The target was a DUF167 domain protein from Hypocreales, with this sequence: MASSPVVSFIPGKRSSPGAAGSILLRLTVKPRTGRPRQGVVAVTEKAAVVCVAAQPRQGEANEAVIQVLSAAVGIPKPRFQIVRGLRSKDKIVAVGGVSGDGQAHARAILSLLHRASRASRESGEVL

The starting design was a 73-residue helical minibinder: DESAMDFLIELLEEYGNAESAKSEKKVEKKYKKEKKRFDEEEQSFVLQFIEILKQGNLKKAINFLRYADKKLD

Structure prediction before any mutation:
């Protein structure tokens, strides 16, 4: 089964309780310009494009990224960890505690990211 | 030029995607092929990560990536 580069599932192995795994999300973070305020604005073949308001501190920018992702896919913020690119626009975020059919979860997350990107583009004028 | 952090992520994905019997060999072969790209510190991080992957401890692997990101970037 081919996995999407944007959303991939890493299964748990012998030392994980049950079959809990992790999902990796590839992001490109861009500063918000004009509309919309913050959100997932596109999903390319390589990354989900996340716009956040410019933040004076790196930790605040990273927290905003997690908030956008959490709202878009309906997963609580504590399950997200930035594992690559803490100081870079190109980031990889891990979602832990994935049980059951991890490939189905990854596909669902990808669908939700696409939905969020369409909604952001279509409703940009409302905000 | 691909960074050492990019290589660690590739190893994690290769390990997770491979069938269990081939995962360790595939990761070791990939490192052996590319090890000259990295300086001694980077090689040390890669070898430590490979040992964590062999343990199958995904949580430890994720925590190591976060640690390595701070040290290598």
């Amino acid at each position: 089964m081919a996995s999407s580069p944007v959303v991939s599932f890493i299964p748990g192995k012998r030392s994980s309780p049950g079959a809990a795994g992790s999902i990796l999300l590839r992001l490109t973070v861009k500063p918000r310009t004009g509309r919309p305020r913050q959100g997932v604005v596109a999903v390319t073949e390589k990354a989900a494009v996340v716009c956040v308001a410019a933040q004076p501190r790196q930790g605040e920018a990273n927290e905003a990224v997690i908030q956008v992702l959490s709202a878009a896919v309906g997963i609580p913020k504590p399950r997200f960890q930035i594992v690559r690119g803490l100081r870079s626009k190109d980031k990889i975020v891990a979602v832990g505690g994935v049980s059951g059919d991890g490939q189905a979860h990854a596909r669902a997350i990808l669908s939700l990211l696409h939905r969020a990107s369409r909604a952001s583009r279509e409703s940009g004028e409302v905000l | 030029d691909e960074s050492a952090m990019d290589f660690l992520i590739e190893l994690l994905e290769e390990y997770g995607n491979a069938e269990s019997a081939k995962s360790e060999k595939k990761v070791e072969k990939k490192y052996k092929k590319e090890k000259k790209r990295f300086d001694e510190e980077e090689q040390s991080f890669v070898l430590q990560f490979i040992e964590i992957l062999k343990q199958g401890n995904l949580k430890k692997a994720i925590n190591f990536l976060r640690y390595a990101d701070k040290k290598l970037d």

The site was a face of the target's β-strands, where hydrophobic I10, L24, V83, I92 and A94 lay among polar residues such as S22 and Q81. The target also presented positive charges at R26 and R84, and on a loop carrying K13 and R14. The binder laid helices 1 and 4 against the strands and used D6, E13 and E24 to form salt bridges with target R84, R26 and R14, respectively.

All structures here were predicted, and every verdict on binding was computed from them rather than measured. Each step changed the incumbent, meaning the best design up to that point, and was judged against it.

## Step 1: position 12

Replacing L with Y at position 12, in helix 1, was predicted to be helpful. The leucine had rested against target I10. Tyrosine kept that contact, reached target L24 and formed a hydrogen bond with target S22. A ring tipped with a hydroxyl probably suited this patch, where a polar side chain sat beside hydrophobic ones. Elsewhere, binder G16 gained a backbone hydrogen bond to target K13, while binder K54 lost one to target R14. The variant became the incumbent.

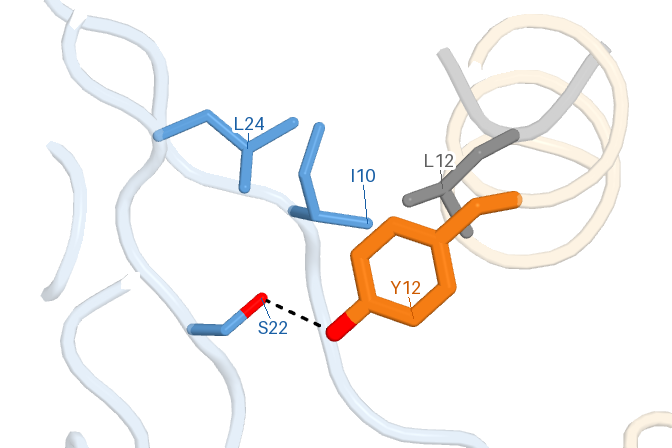
L to Y at position 12, with the old side chain in gray, the new one in orange, and target I10, S22 and L24 in blue. The close-ups each come from a single predicted structure, whose polar contacts are dashed; the discussion ignores those that don't recur across predictions.

## Step 2: position 16

Predicted binding improved with G to M at position 16, further along helix 1. Glycine had offered only its backbone hydrogen bond to target K13, whereas methionine lay against target I10, G12 and K13. Its flexible, nonpolar chain plausibly filled space where the strand ran into the loop. Binder N17 also met target P11 and binder E24 paired with target K13, although binder A18 lost a backbone hydrogen bond to that lysine. M16 was carried forward.

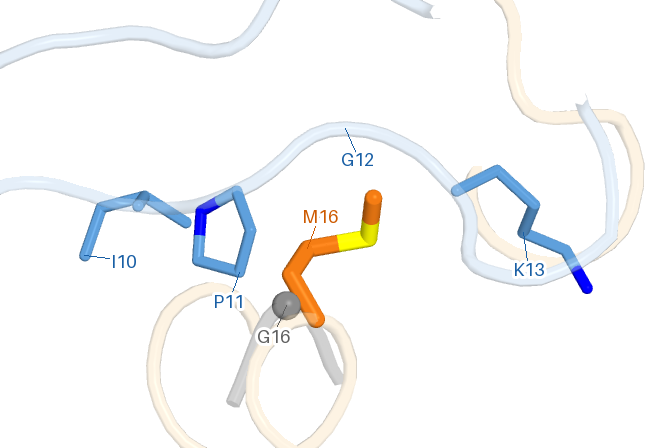
G to M at position 16, beside target I10, P11, G12 and K13.

## Step 3: position 66

R to H at position 66, in helix 4, left predicted binding about unchanged. Both side chains touched and hydrogen-bonded to target Q81. Histidine exchanged contact with target V83 for L86 and added a hydrogen bond to the backbone of target I82. The gains and losses apparently balanced, and the incumbent kept R66.

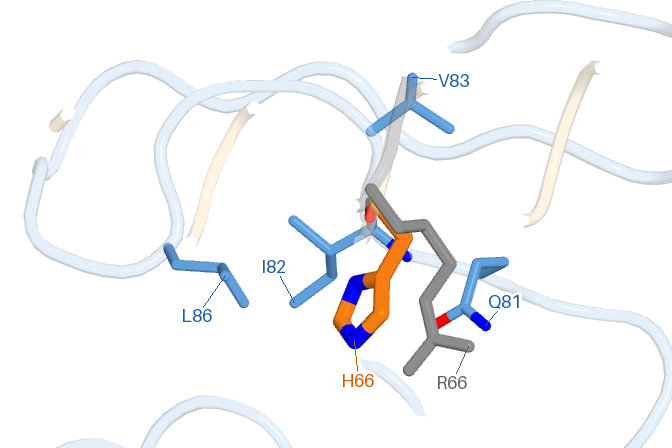
R to H at position 66, with target Q81, I82, V83 and L86.

## Step 4: position 18

The calculation strongly disfavored A to Q at position 18, in the loop after helix 1. Alanine had only grazed target R14, yet with glutamine the binder could not be placed reliably on the target. So slight a contact did not explain the result, though the loop may have had little room for a larger residue. A18 stayed.

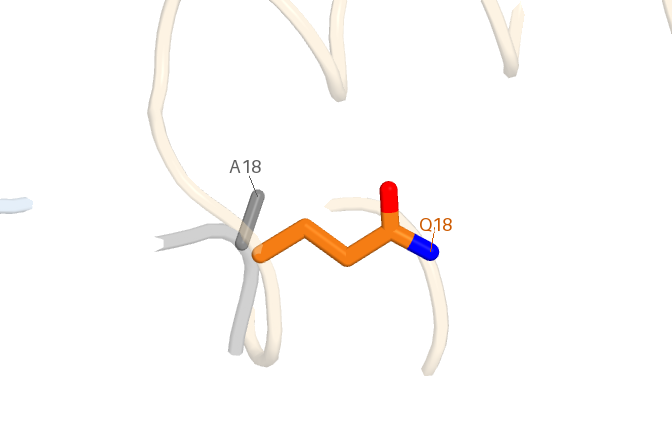
A to Q at position 18, with no target residue near enough to be drawn.

## Step 5: positions 12 and 69

Together, Y to L at position 12 and D to N at position 69 were predicted to be very harmful. No dependable bound arrangement emerged. The first replacement removed the hydroxyl that bonded to target S22. The second neutralized a helix 4 aspartate that had touched target V83 and R84 and hydrogen-bonded to the backbone of G85 and L86. Carboxylates are good partners for backbone NH groups, so either loss could have mattered. Neither replacement was kept.

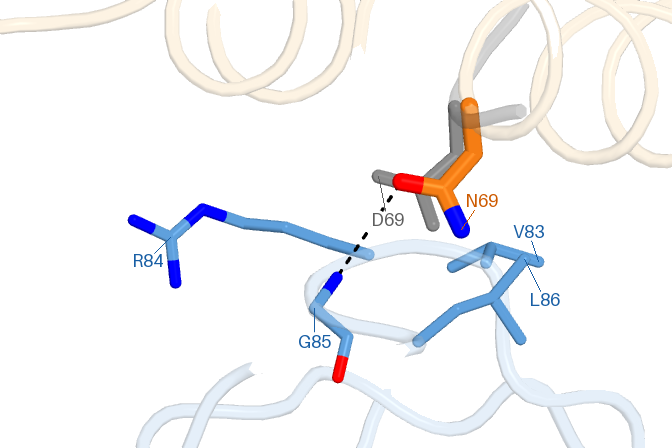
D to N at position 69, with target V83, R84, G85 and L86.

## Step 6: positions 16 and 70

A variant with M to R at position 16 and K to W at position 70 underperformed badly in silico, and its position on the target was uncertain. In the incumbent, M16 had covered target I10, G12 and K13, while K70 in helix 4 leaned on target L86. Arginine may have brought unwelcome charge near the basic loop, or tryptophan may have been too bulky. The effects could not be separated, and both replacements were dropped.

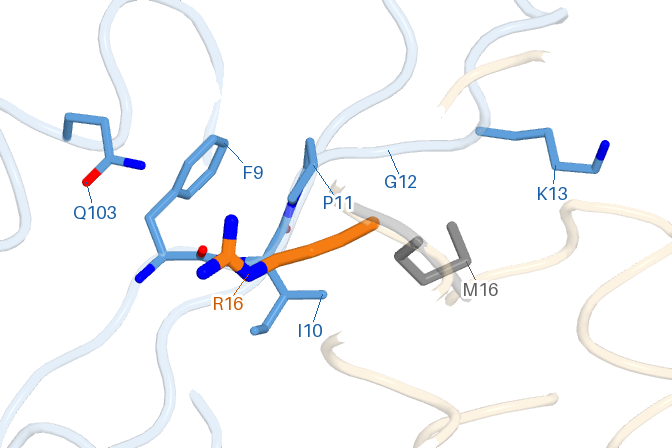
M to R at position 16, laid onto the earlier design's pose, with target F9, I10, P11, G12, K13 and Q103.

## Step 7: position 65

L to A at position 65, in helix 4, was predicted to destabilize the complex severely. Both residues touched target V83, so the contact partners alone did not account for the drop. Alanine presumably buried less of that valine, or gave less support to the binder's own helices. The incumbent retained L65.

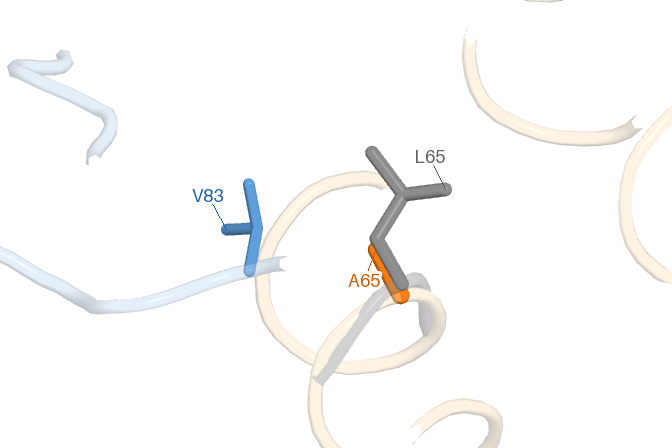
L to A at position 65, next to target V83.

## Step 8: positions 55 and 58

The combination of Q to F at position 55 and L to E at position 58 outperformed the incumbent in silico. In helix 3, Q55 had made no consistent target contact, and F55 only brushed target K13. In helix 4, L58 had sat against target A20, G21 and G96. E58 kept the first two and hydrogen-bonded to the backbone of target G97, suggesting that a polar tip suited this stretch of loop.

Binder K54 gained a backbone hydrogen bond to target K13, and binder I62 regained contact with target A94. Meanwhile, binder Y12 and E13 lost target L24, and binder E24 lost its salt bridge to target K13. Neither replacement could be credited alone, and both entered the incumbent.

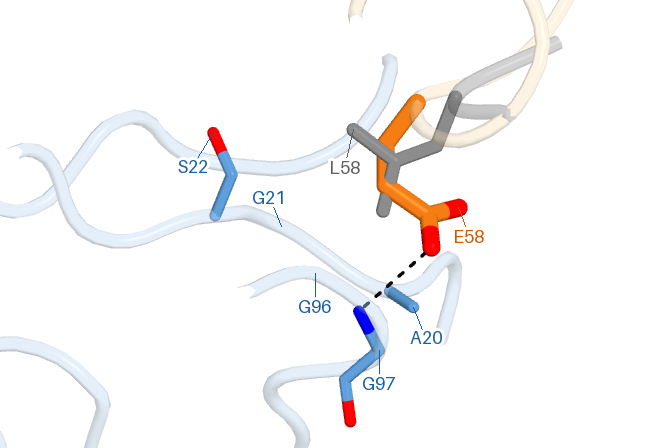
L to E at position 58, with target A20, G21, S22, G96 and G97.

## Step 9: position 62

I to L at position 62, in helix 4, was predicted to be harmless but brought no advantage. Isoleucine had touched target Q81 and A94, while leucine touched target S22, V83 and A94. The two equally sized nonpolar side chains seemed to serve comparably well, and I62 remained.

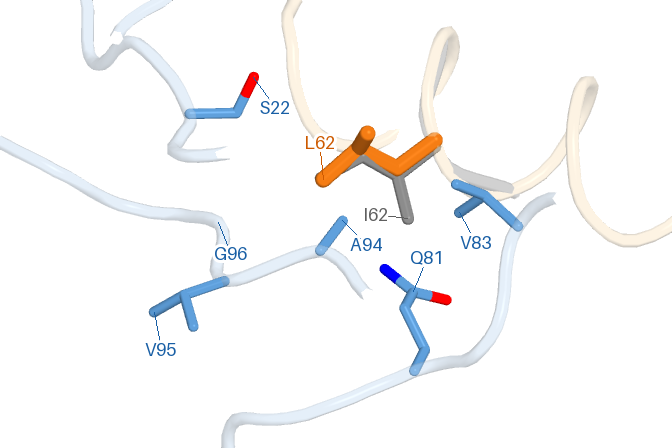
I to L at position 62, among target S22, Q81, V83, A94, V95 and G96.

## Step 10: positions 20 and 21

The calculation was indifferent to S to T at position 20 combined with A to S at position 21. Both original residues, where a loop entered helix 2, had only skimmed target R14. T20 did the same, while S21 formed a hydrogen bond with it. That bond may have done little more than replace one to water. The incumbent stood.

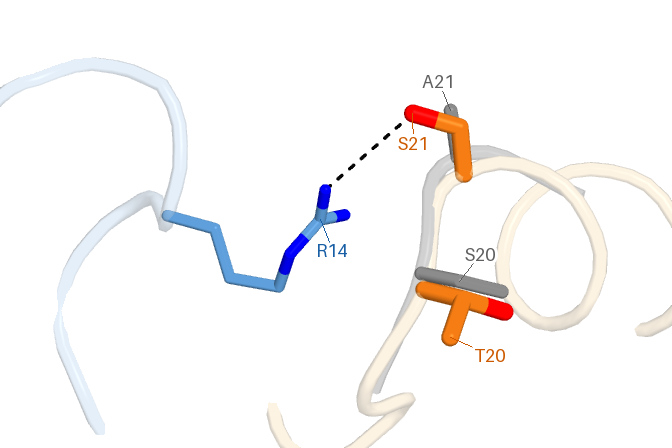
S to T at position 20 and A to S at position 21, near target R14.

## Step 11: positions 18 and 53

Predicted binding was sharply reduced by A to T at position 18 together with L to I at position 53, in helix 3. Faint contacts became backbone hydrogen bonds, from T18 to target R14 and from I53 to target K13. However, binder E24 lost its salt bridge with target R14, and target S22 bonded to binder E58 instead of Y12. The new bonds may have come at the expense of more useful ones. Step 4 cast suspicion on position 18, but this pair did not isolate it. Both replacements were discarded.

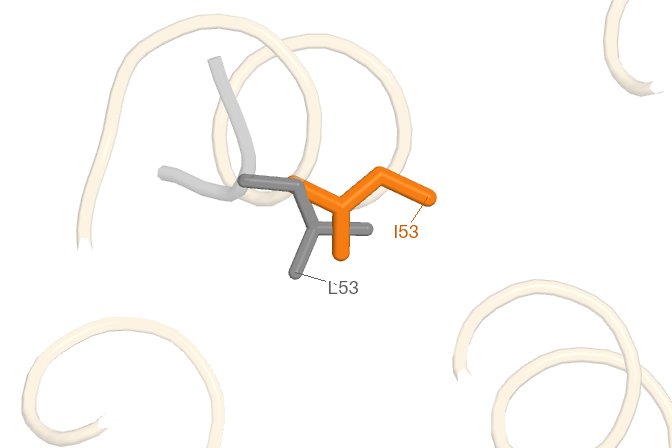
L to I at position 53, with no target residue close enough to appear.

## Step 12: positions 21 and 62

Pairing A to S at position 21 with I to L at position 62 was predicted to be neutral. Leucine again traded target Q81 for S22 and V83 while keeping A94. This time serine, like alanine, hardly reached target R14, which suggested that its hydrogen bond in step 10 was easily lost. Neither replacement was adopted.

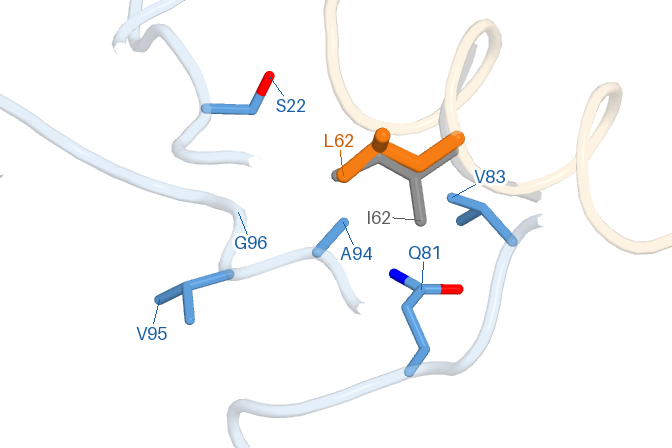
I to L at position 62, shown with target S22, Q81, V83, A94, V95 and G96.

## Step 13: positions 12 and 24

Y to I at position 12 with E to F at position 24 was heavily disfavored by the calculation, which found no convincing placement for the binder. Y12 had touched target I10 and bonded to target S22, and E24 in helix 2 had paired with target R14. Nonpolar side chains could supply neither the hydrogen bond nor the salt bridge. That was a plausible cause, although each replacement's share was unknown. The incumbent held.

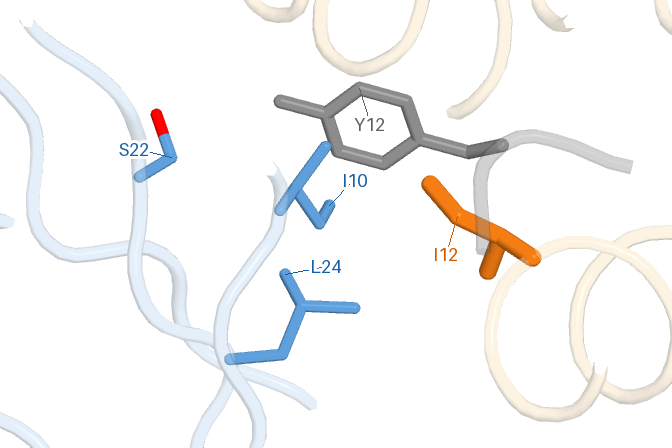
Y to I at position 12, with target I10, S22 and L24.

## Step 14: position 20

On its own, S to T at position 20 left predicted binding essentially unchanged. Either loop residue made only glancing contact with target R14, so the extra methyl group probably had little to act on. This agreed with step 10, and S20 was retained.

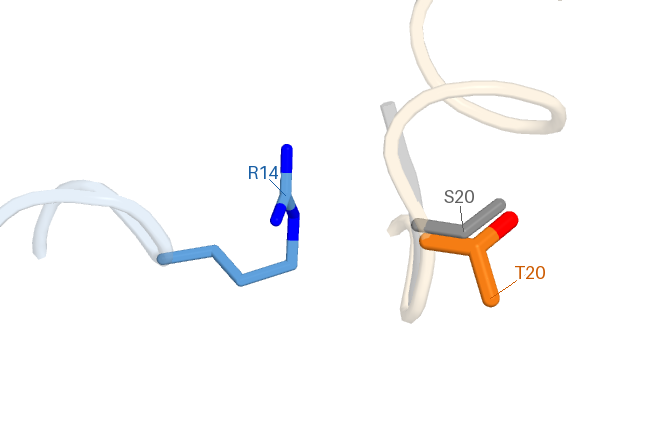
S to T at position 20, near target R14.

## Step 15: position 54

K to H at position 54, in helix 3, performed on a par with the incumbent in silico. Both residues made a backbone hydrogen bond with target K13. A main-chain interaction can survive a change of side chain, which likely explained the tolerance. K54 stayed in place.

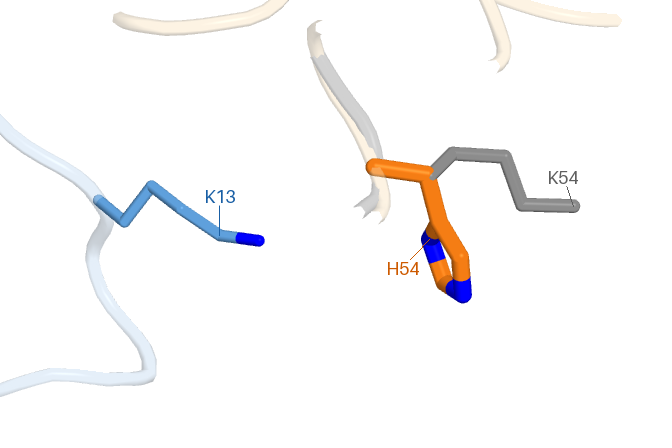
K to H at position 54, beside target K13.

## Step 16: position 6

D to A at position 6, in helix 1, was predicted to be harmless. The aspartate's salt bridge with target R84 disappeared, and alanine scarcely reached that arginine. Binder D1 formed a salt bridge with it instead, and binder S3 added a hydrogen bond, so neighbors appeared to compensate. With no net gain, the incumbent kept D6.

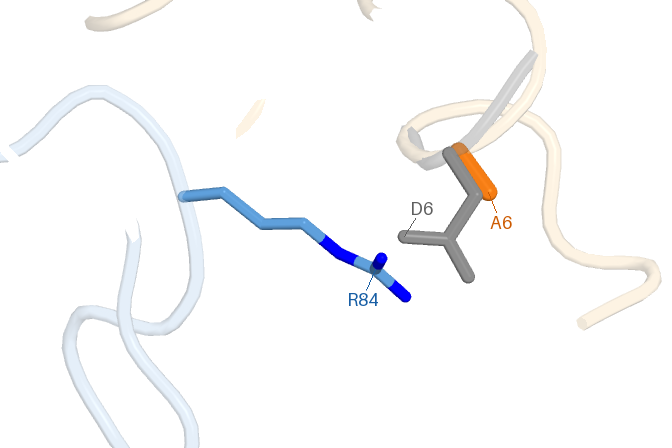
D to A at position 6, with target R84.

## Step 17: position 9

I to K at position 9, also in helix 1, was predicted to destabilize the complex greatly. Isoleucine had nestled against target R84 and I92, whereas the lysine variant had no trustworthy bound structure. Lysine would have put a positive charge into a nonpolar contact beside an arginine, a likely reason for the loss. I9 was kept.

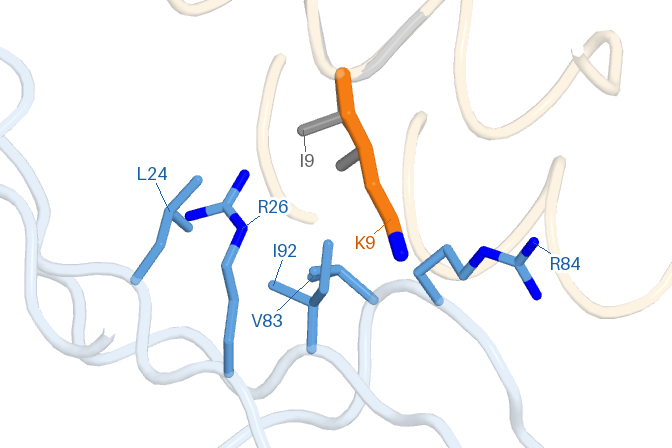
I to K at position 9, laid onto the earlier design's pose, with target L24, R26, V83, R84 and I92.

## Step 18: position 12

Y to T at position 12 underperformed by a wide margin in silico. Threonine still touched target I10 but made no hydrogen bond to target S22, presumably because its hydroxyl sat on too short a side chain. Helix 4 was affected too, as binder E58 lost target A20 and G97, and binder I62 lost target Q81. New contacts, including a hydrogen bond from binder E13 to target S8, did not make up the difference. Y12 remained.

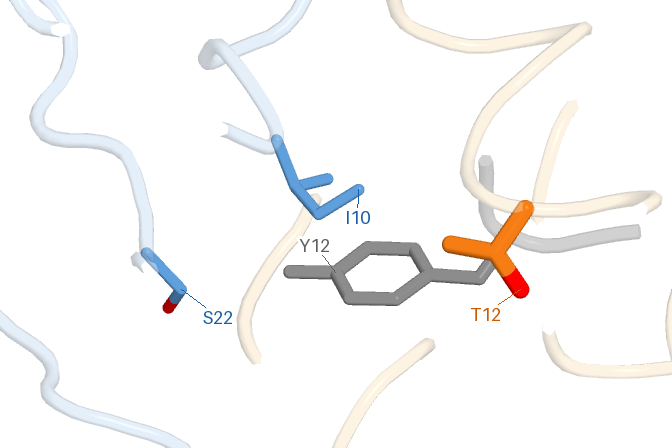
Y to T at position 12, with target I10 and S22.

## The resulting design

The best design was the incumbent from step 8, whose predicted binding was far better than that of the start. It carried L to Y at position 12, G to M at position 16, Q to F at position 55 and L to E at position 58.

Its sequence was: DESAMDFLIELYEEYMNAESAKSEKKVEKKYKKEKKRFDEEEQSFVLQFIEILKFGNEKKAINFLRYADKKLD

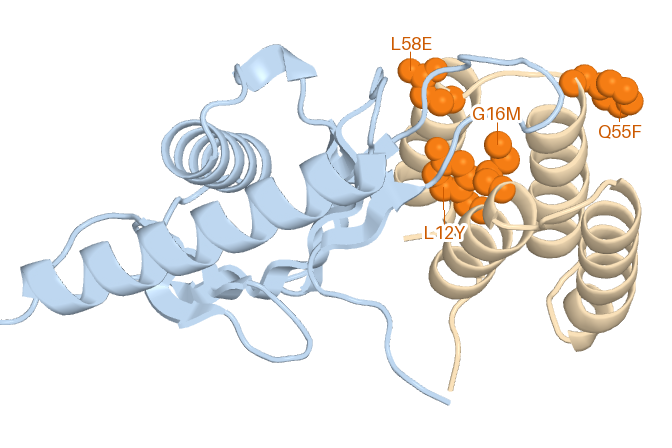
The whole final complex, with the target in pale blue, the binder in pale orange and the side chains that differ from the start as orange spheres.

## What this target wanted from a binder

The predictions favored an interface carried by helices 1 and 4. On helix 1, they preferred nonpolar I9 against target R84 and I92, a tyrosine at position 12 that could both cover target I10 and bond to S22, and methionine over glycine at position 16. On helix 4, they preferred leucine to alanine at position 65 over target V83, and accepted isoleucine or leucine at 62 and arginine or histidine at 66. The favored design also placed acidic E58 and D69 against target loop backbone and E24 against target R14, though these positions, like F55, were tested only in pairs.

Conservative replacements at positions 20 and 21, histidine at 54 and alanine at 6 made little predicted difference, and an added hydrogen bond did not reliably mean a better design. The calculations argued against putting a positive charge at position 9, shortening the side chains at 12 or 65, and enlarging A18, despite how little of the target it touched.